# Designing a minibinder against a Polynucleobacter N-6 DNA methylase

Target, N-6 DNA methylase from Polynucleobacter: MLRNWDNDYVARENERIKKTGEIFTPTELVNQMLDNLESTNCSLFVDKEKTVIDPCCGNGQFLSEVLIRKLQNNISLEDALSTIYGIDIMLDNIDICRERLLCGQEQYRHIVERNIVCGDALTFNYDIWD

Starting minibinder: GVRILNVLFIKDSKGEYQALVRVAGQEQVRRLEEVLEELGLTDVEIFKLDTDDDEPQYAFIIDKPDPEDILRA

Backbone model:
């Protein structure tokens, strides 16, 4: 189960956070925030045209829950990945985020490599998202 | 500035944005409210997040921001 794998992986990342000062958002808190978003934007995870962007995505905890919600609402993996974007300054985080979202579906790797990028949100090239 | 713990942007098919911003503590809430008022952003909803932590956390959901203004906050 992806969530069981995610929980074990998150525990290892929490140890790393203590060493680097990075903070990752717990899954329960992420889902509260996504519930709040959905209450104000009811088509958010149903309309495949709506794009989600995390300018400080970390290892993808927030974006992976977004992906799960899109898939649960019958958006294809290809379409869901095509409308999820992330930026983080730490390459290690980007590597993890890409693998989480990819779900082992190597035919879609080009999408996550395009949309999940290592960089600074303030210097981001908006052309990538258009 | 405001110490922002999470930011998420939603872009619709017309190119209009919605933002989610997470902050912890009443001082950061106050600072964020000041910034939003200066930016003229009045369509804002605030949700209290249920955490085990002593310090309360809040999600601000902001309609039609300029993403650059949020990132500079």
């Amino acid at each position: 189960m992806l969530r069981n794998w995610d929980n074990d992986y998150v525990a290892r990342e929490n140890e790393r956070i203590k060493k680097t000062g990075e903070i990752f958002t717990p899954t329960e808190l992420v889902n509260q925030m996504l519930d709040n978003l959905e209450s104000t934007n009811c088509s958010l995870f149903v309309d495949k045209e709506k794009t989600v962007i995390d300018p400080c995505c970390g290892n993808g905890q927030f974006l992976s829950e977004v992906l799960i919600r899109k898939l649960q609402n019958n958006i294809s993996l290809e379409d869901a990945l095509s409308t999820i974007y992330g930026i983080d300054i730490m390459l290690d985080n980007i590597d993890i985020c890409r693998e989480r979202l990819l779900c082992g579906q190597e035919q879609y790797r080009h999408i996550v490599e395009r949309n999940i990028v290592c960089g600074d949100a303030l210097t981001f090239n908006y052309d990538i998202w258009d | 500035g405001v110490r922002i713990l999470n930011v998420l942007f939603i872009k619709d098919s017309k190119g209009e944005y919605q933002a989610l911003v997470r902050v912890a503590g009443q001082e950061q809430v106050r600072r964020l409210e000041e910034v939003l008022e200066e930016l003229g952003l009045t369509d804002v909803e605030i949700f209290k997040l249920d955490t085990d932590d002593d310090e309360p956390q809040y999600a601000f959901i902001i309609d039609k921001p300029d993403p650059e203004d949020i990132l500079r906050a």

Every structure and binding effect here is predicted by computer rather than measured.

## Mutant 1

Problem: What follows from F9->V and L20->V in the binder's first two strands?

Solution: Predicted affinity decreases sharply. V9 keeps the backbone hydrogen bond to target I53 but loses the ring's contact with target P55. V20 retains target L37 and loses M33. Valine is probably too short at one or both sites. The starting design remains the incumbent.

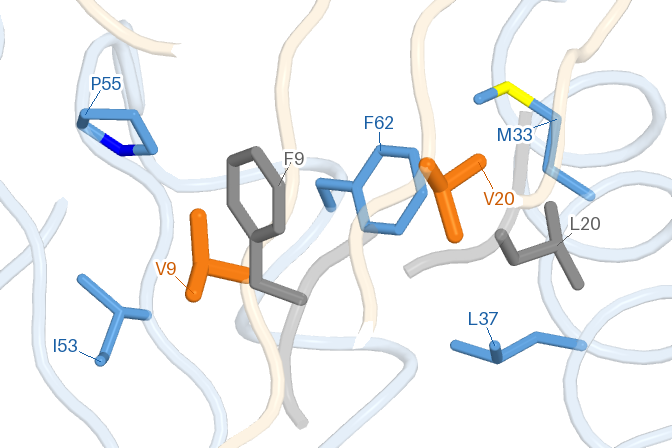
F9->V and L20->V near target M33, L37, I53 and P55, with old side chains gray, new ones orange and target residues blue. Only one of the repeated predictions is pictured each time, with dashes for its possible hydrogen bonds; the text goes by what most predictions agree on, which may be fewer bonds.

## Mutant 2

Problem: How do tyrosines fare in those strands, as K11->Y and Q18->Y?

Solution: The calculation disfavors them. Y11 lies against target I53 but cannot form lysine's salt bridge to target D130. Y18 gives up hydrogen bonds to target T40 and N41. Ring contact seems a poor exchange for these polar interactions.

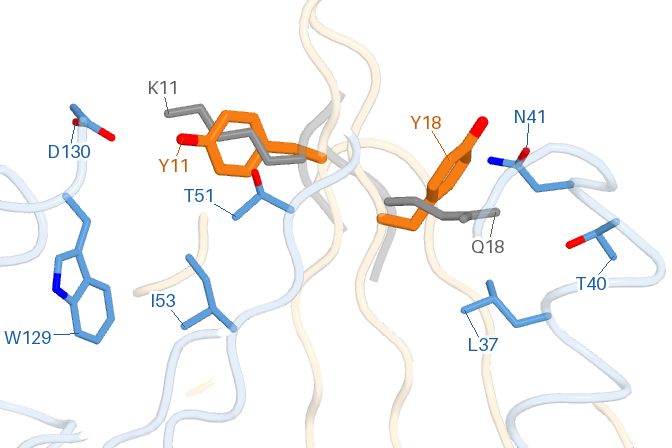
K11->Y and Q18->Y with target T40, N41, I53 and D130.

## Mutant 3

Problem: What about Q57->R in the binder's fourth strand, with L71->N in its second helix?

Solution: The result is a large predicted loss. Position 57 only grazes target L29 either way. N71 hydrogen-bonds to target Y126 but abandons leucine's nonpolar contacts with target P55 and A121, the likelier source of the damage.

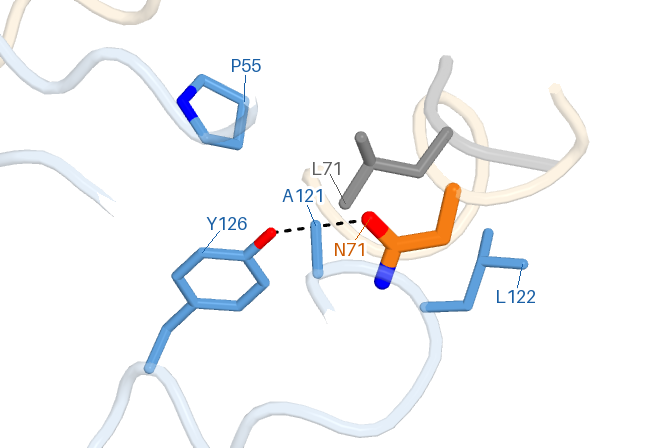
L71->N with target P55, A121 and Y126.

## Mutant 4

Problem: What comes of combining K11->R, L39->H, Y58->F and E68->M?

Solution: Predicted affinity increases, and this mutant becomes the incumbent. R11 preserves the backbone bond to target T51 and the salt bridge to target D130. Binder positions 39 and 58 stay off the interface. M68, in the second helix, gains a hydrophobic contact with target L122, a plausible but unisolated contributor.

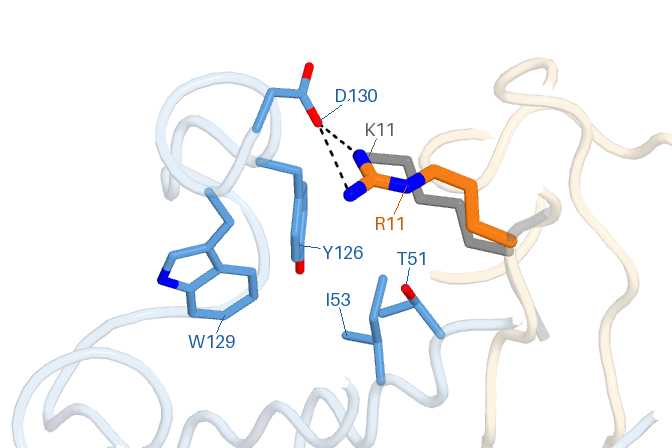
K11->R with target T51, W129 and D130.

## Mutant 5

Problem: Where do S13->G, E16->R, T51->V and I61->V take the binder?

Solution: They are predicted to be damaging. G13 slips away from target E49, and binder loop residue 51 loses target F24. In the fourth strand, V61 keeps target L37 and T40 but loses N36. Position 16 has no lasting contact. Several small losses may add up.

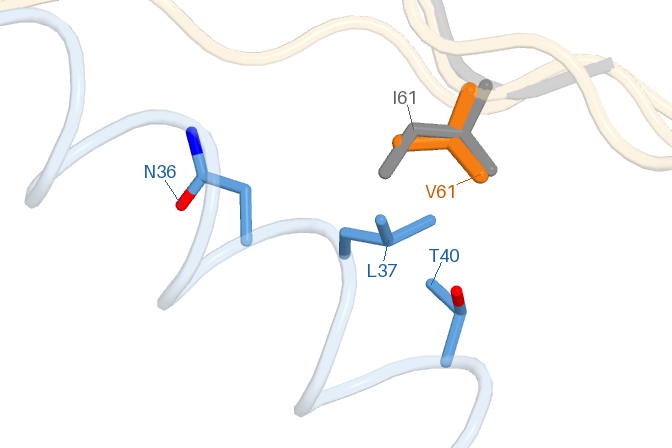
I61->V with target N36, L37 and T40.

## Mutant 6

Problem: What is the effect of L8->M in the first strand and D52->F in a loop?

Solution: Predicted affinity decreases. M8 still meets target V52 and F62 but trades D54 for V66. Binder F52 loses the contact aspartate made with target F24. More hydrophobicity seems of little use when the side chain finds no partner.

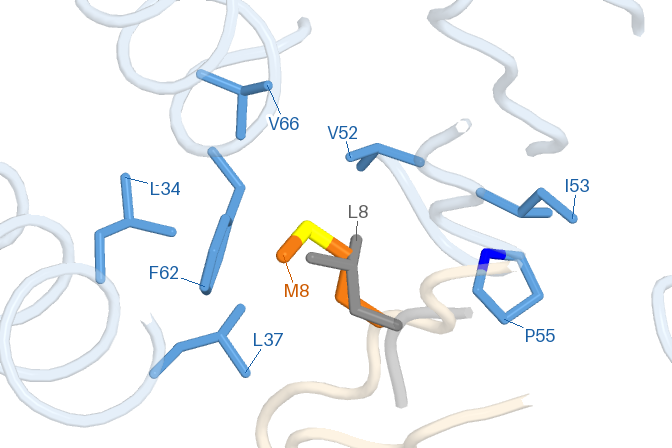
L8->M with target V52, F62 and V66.

## Mutant 7

Problem: How does the binder respond to N6->D and I61->M?

Solution: The calculation strongly disfavors the pair. D6, in the first strand, stays against target F62, placing a charge beside a nonpolar ring. M61 keeps target L37 but loses N36 and T40, and binder Q18 loses its bond to target T40. Either replacement could be responsible.

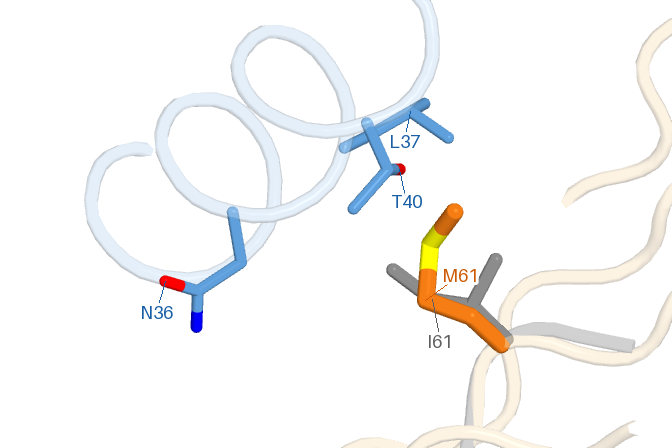
I61->M with target N36, L37 and T40.

## Mutant 8

Problem: What happens with the loop replacement D50->K, alongside Q57->H?

Solution: A predicted gain makes this the new incumbent. Binder K50 keeps the backbone hydrogen bond to target Q32 and adds contact with target F24, while H57 leaves the edge of target L29. Lysine's long aliphatic stem may help, though the two replacements are not separated.

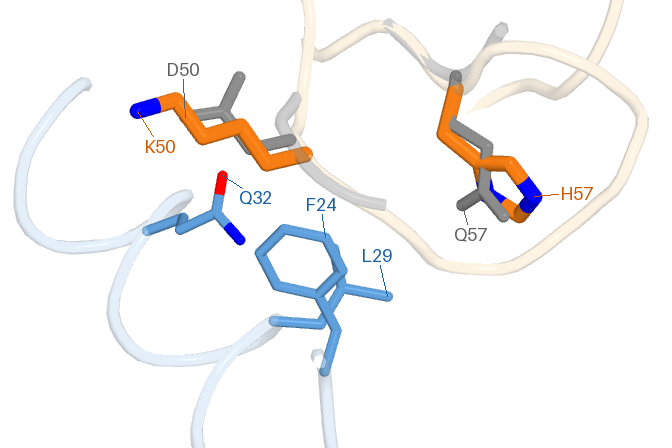
D50->K and Q57->H with target F24, L29 and Q32.

## Mutant 9

Problem: How does the second strand take Q18->L and R22->Y?

Solution: The pair is predicted to be damaging. L18 touches target L37, N41 and L44 but cannot hydrogen-bond to T40 or N41. Y22 keeps target M33 and loses L29. Binder L8 and L20 also lose target F62, suggesting a disturbed hydrophobic fit.

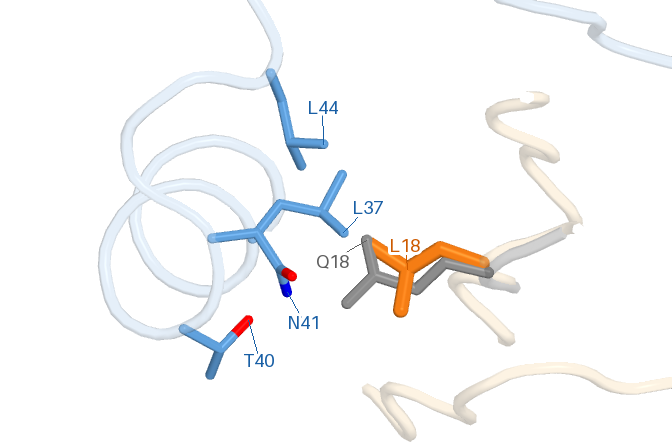
Q18->L with target L37, T40, N41 and L44.

## Mutant 10

Problem: What do Q18->E and the fourth-strand replacement A59->L do together?

Solution: They are predicted to be tolerated, leaving the incumbent in place. E18 loses the hydrogen bonds to target T40 and N41, while the larger L59 settles against target M33 and N36. Gain and loss may cancel, so the glutamine's bonds do not appear indispensable.

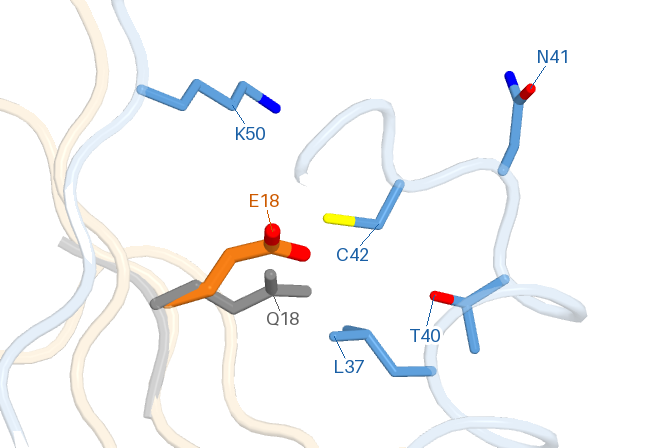
Q18->E with target T40, N41, C42 and K50.

## Mutant 11

Problem: What if methionine enters twice, as R22->M and L49->M?

Solution: Predicted affinity decreases greatly. Yet M22 still touches target L29 and M33, and loop residue M49 still touches target L29, Q32 and M33. The contacts do not explain this result.

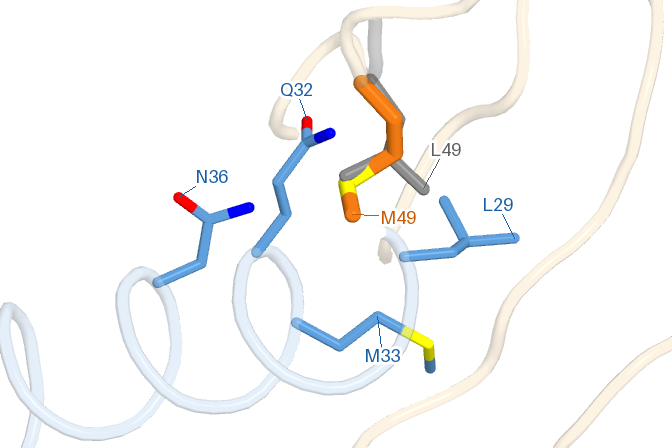
L49->M with target L29, Q32 and M33.

## Mutant 12

Problem: How do R11->K, E27->R, E34->R and I61->V compare with the incumbent?

Solution: Predicted affinity is about unchanged, and the incumbent stays. K11 maintains the salt bridge to target D130, and the new arginines in the binder's first helix make no stable contact. V61 again loses target N36, which suggests this replacement does not by itself explain mutant 5.

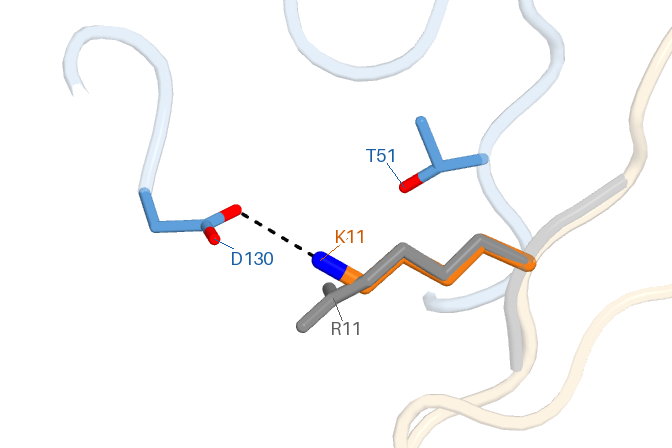
R11->K with target T51 and D130.

## Mutant 13

Problem: What do F9->I and S13->D mean for the first strand?

Solution: They bring a large predicted loss. Like valine earlier, I9 keeps the backbone bond to target I53 but misses P55. D13 sits close to target E49, where like charges probably repel.

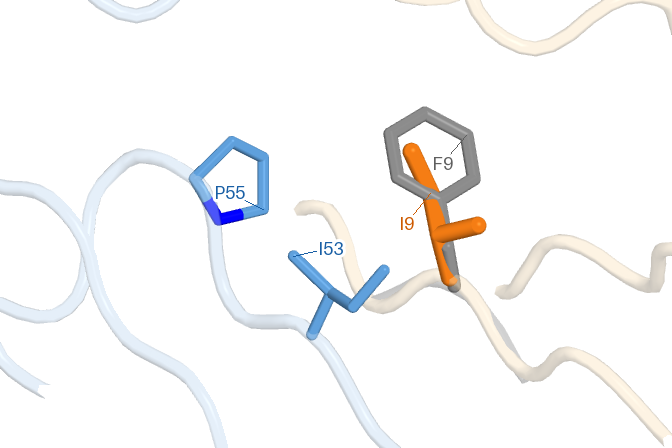
F9->I with target I53 and P55.

## Mutant 14

Problem: What follows from D12->T in the first strand and M68->Y in the second helix?

Solution: This mutant is predicted to be very damaging. T12 loses a marginal contact with target K50. Y68 leaves target L122 to touch Y126 and hydrogen-bond to the F124 backbone. Methionine may suit this spot better, though position 12 could share the blame.

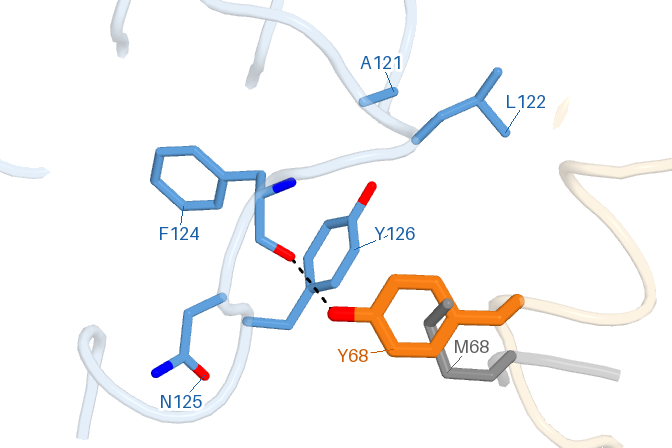
M68->Y with target L122, F124 and Y126.

## Mutant 15

Problem: How does the binder fare with R11->K, L49->F, K50->D and I61->K?

Solution: It is heavily disfavored by the calculation. F49 additionally reaches target T20 and F24, while binder D50 moves its backbone bond from target Q32 to F24. K61 hydrogen-bonds to target T40 but loses N36, and K11 lacks the bridge to target D130. Bulk at 49 and charge at 61 may unseat the binder.

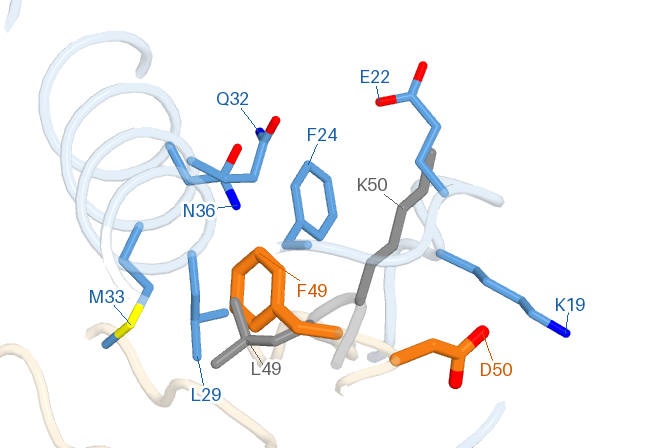
L49->F and K50->D with target F24, L29, Q32 and M33, the old binder overlaid on the new pose.

## Mutant 16

Problem: What results from L8->I, I10->V, L49->A and L71->T?

Solution: Predicted affinity decreases steeply. I8 loses target V52, although V10 retains target L37 and L44. A49 loses target M33 and only brushes L29 and Q32, and T71 no longer reaches target P55. Thinner hydrophobic coverage is the likely cause.

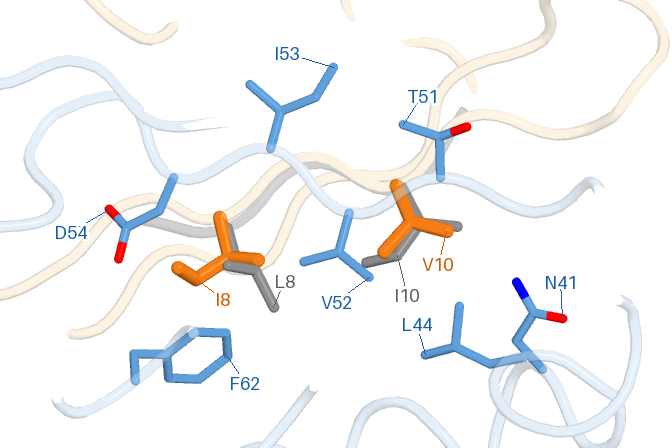
L8->I and I10->V with target L44, V52, D54 and F62.

## Mutant 17

Problem: What about R3->N, in a binder loop, with D12->Q?

Solution: The pair is predicted to be advantageous and is carried forward as the incumbent. Position 3 has no lasting contact either way. Where aspartate only skimmed target K50, Q12 hydrogen-bonds to target N41 and K50. Its longer reach is a plausible explanation, although it is not tested alone.

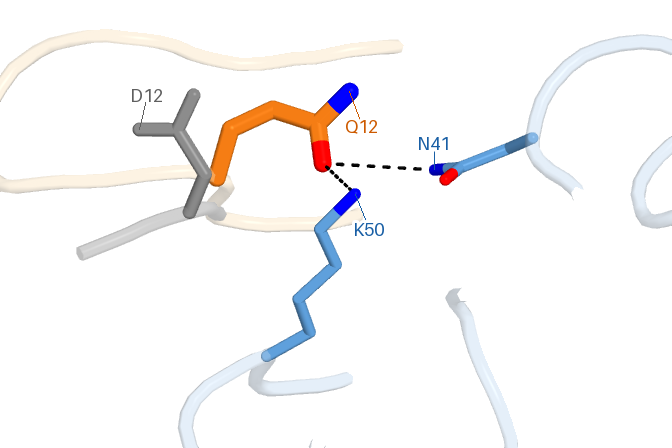
D12->Q with target N41 and K50.

## Mutant 18

Problem: What comes of L8->W, R11->K, K50->R and L71->K?

Solution: The predicted loss is large. W8 gains target M33 and a hydrogen bond to D54 but loses V52. K11 loses its bonds to target W129 and D130, while R50 keeps target Q32 and touches F24. K71 bonds to the target backbone at L122 and F124 but leaves P55, as does binder V7. The new hydrogen bonds apparently fail to compensate.

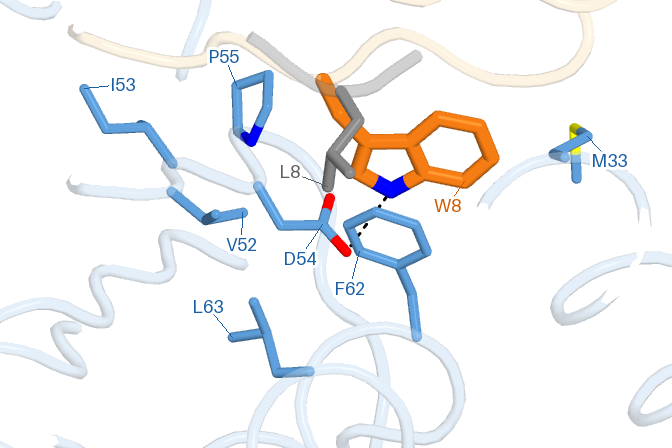
L8->W with target M33, V52, D54 and F62.

## Mutant 19

Problem: What is the effect of S13->G with the loop replacement D66->N?

Solution: The calculation disfavors it. Neither position has a lasting target contact before or after, though binder R11 loosens against target T51. Contacts explain little here; glycine might make the first strand too flexible.

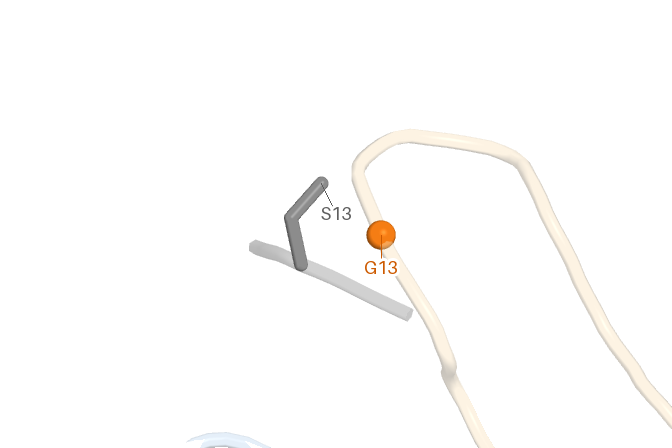
S13->G, with no target residue near enough to be drawn.

## What this target wants

Mutant 17 is the best design, retaining the replacements from mutants 4 and 8. It is predicted to bind far better than the start, with a confidently modelled interface.

Final minibinder: GVNILNVLFIRQSKGEYQALVRVAGQEQVRRLEEVLEEHGLTDVEIFKLKTDDDEPHFAFIIDKPDPMDILRA

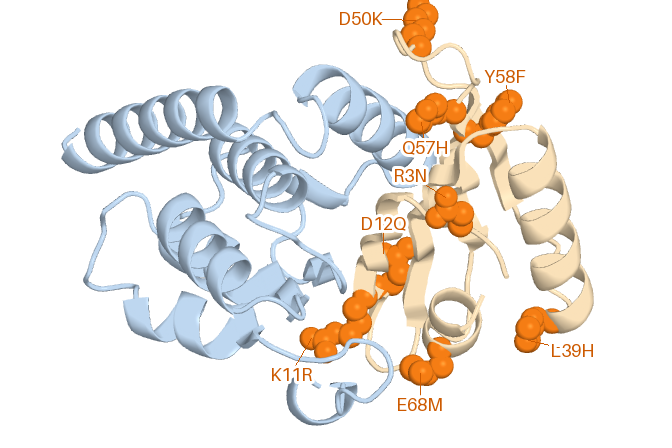
The whole final complex, with the target pale blue, the binder pale orange and side chains that differ from the start as orange spheres.

The predictions favor a binder strand that pairs with the target's own, through backbone bonds from binder positions 9 and 11 to target I53 and T51. Along it, they favor leucine at 8 against target V52 and F62, phenylalanine at 9 over target P55, a positive side chain at 11 for target D130, and glutamine at 12 for target N41 and K50.

Against the target helix running from L29 to T40, the favored designs keep binder L20, R22, F47, L49 and I61, with Q18 supplying hydrogen bonds and lysine at 50 in the adjoining loop. The binder's second helix does best with nonpolar residues: M68 against target L122, and L71 against target P55 and Y126.

The predictions argue against smaller side chains at binder positions 9 and 20, departures from leucine at 8 and 49, polar residues at 71, methionine or lysine at 61, and glycine or aspartate at 13. Because replacements always come in groups, these preferences are inferences.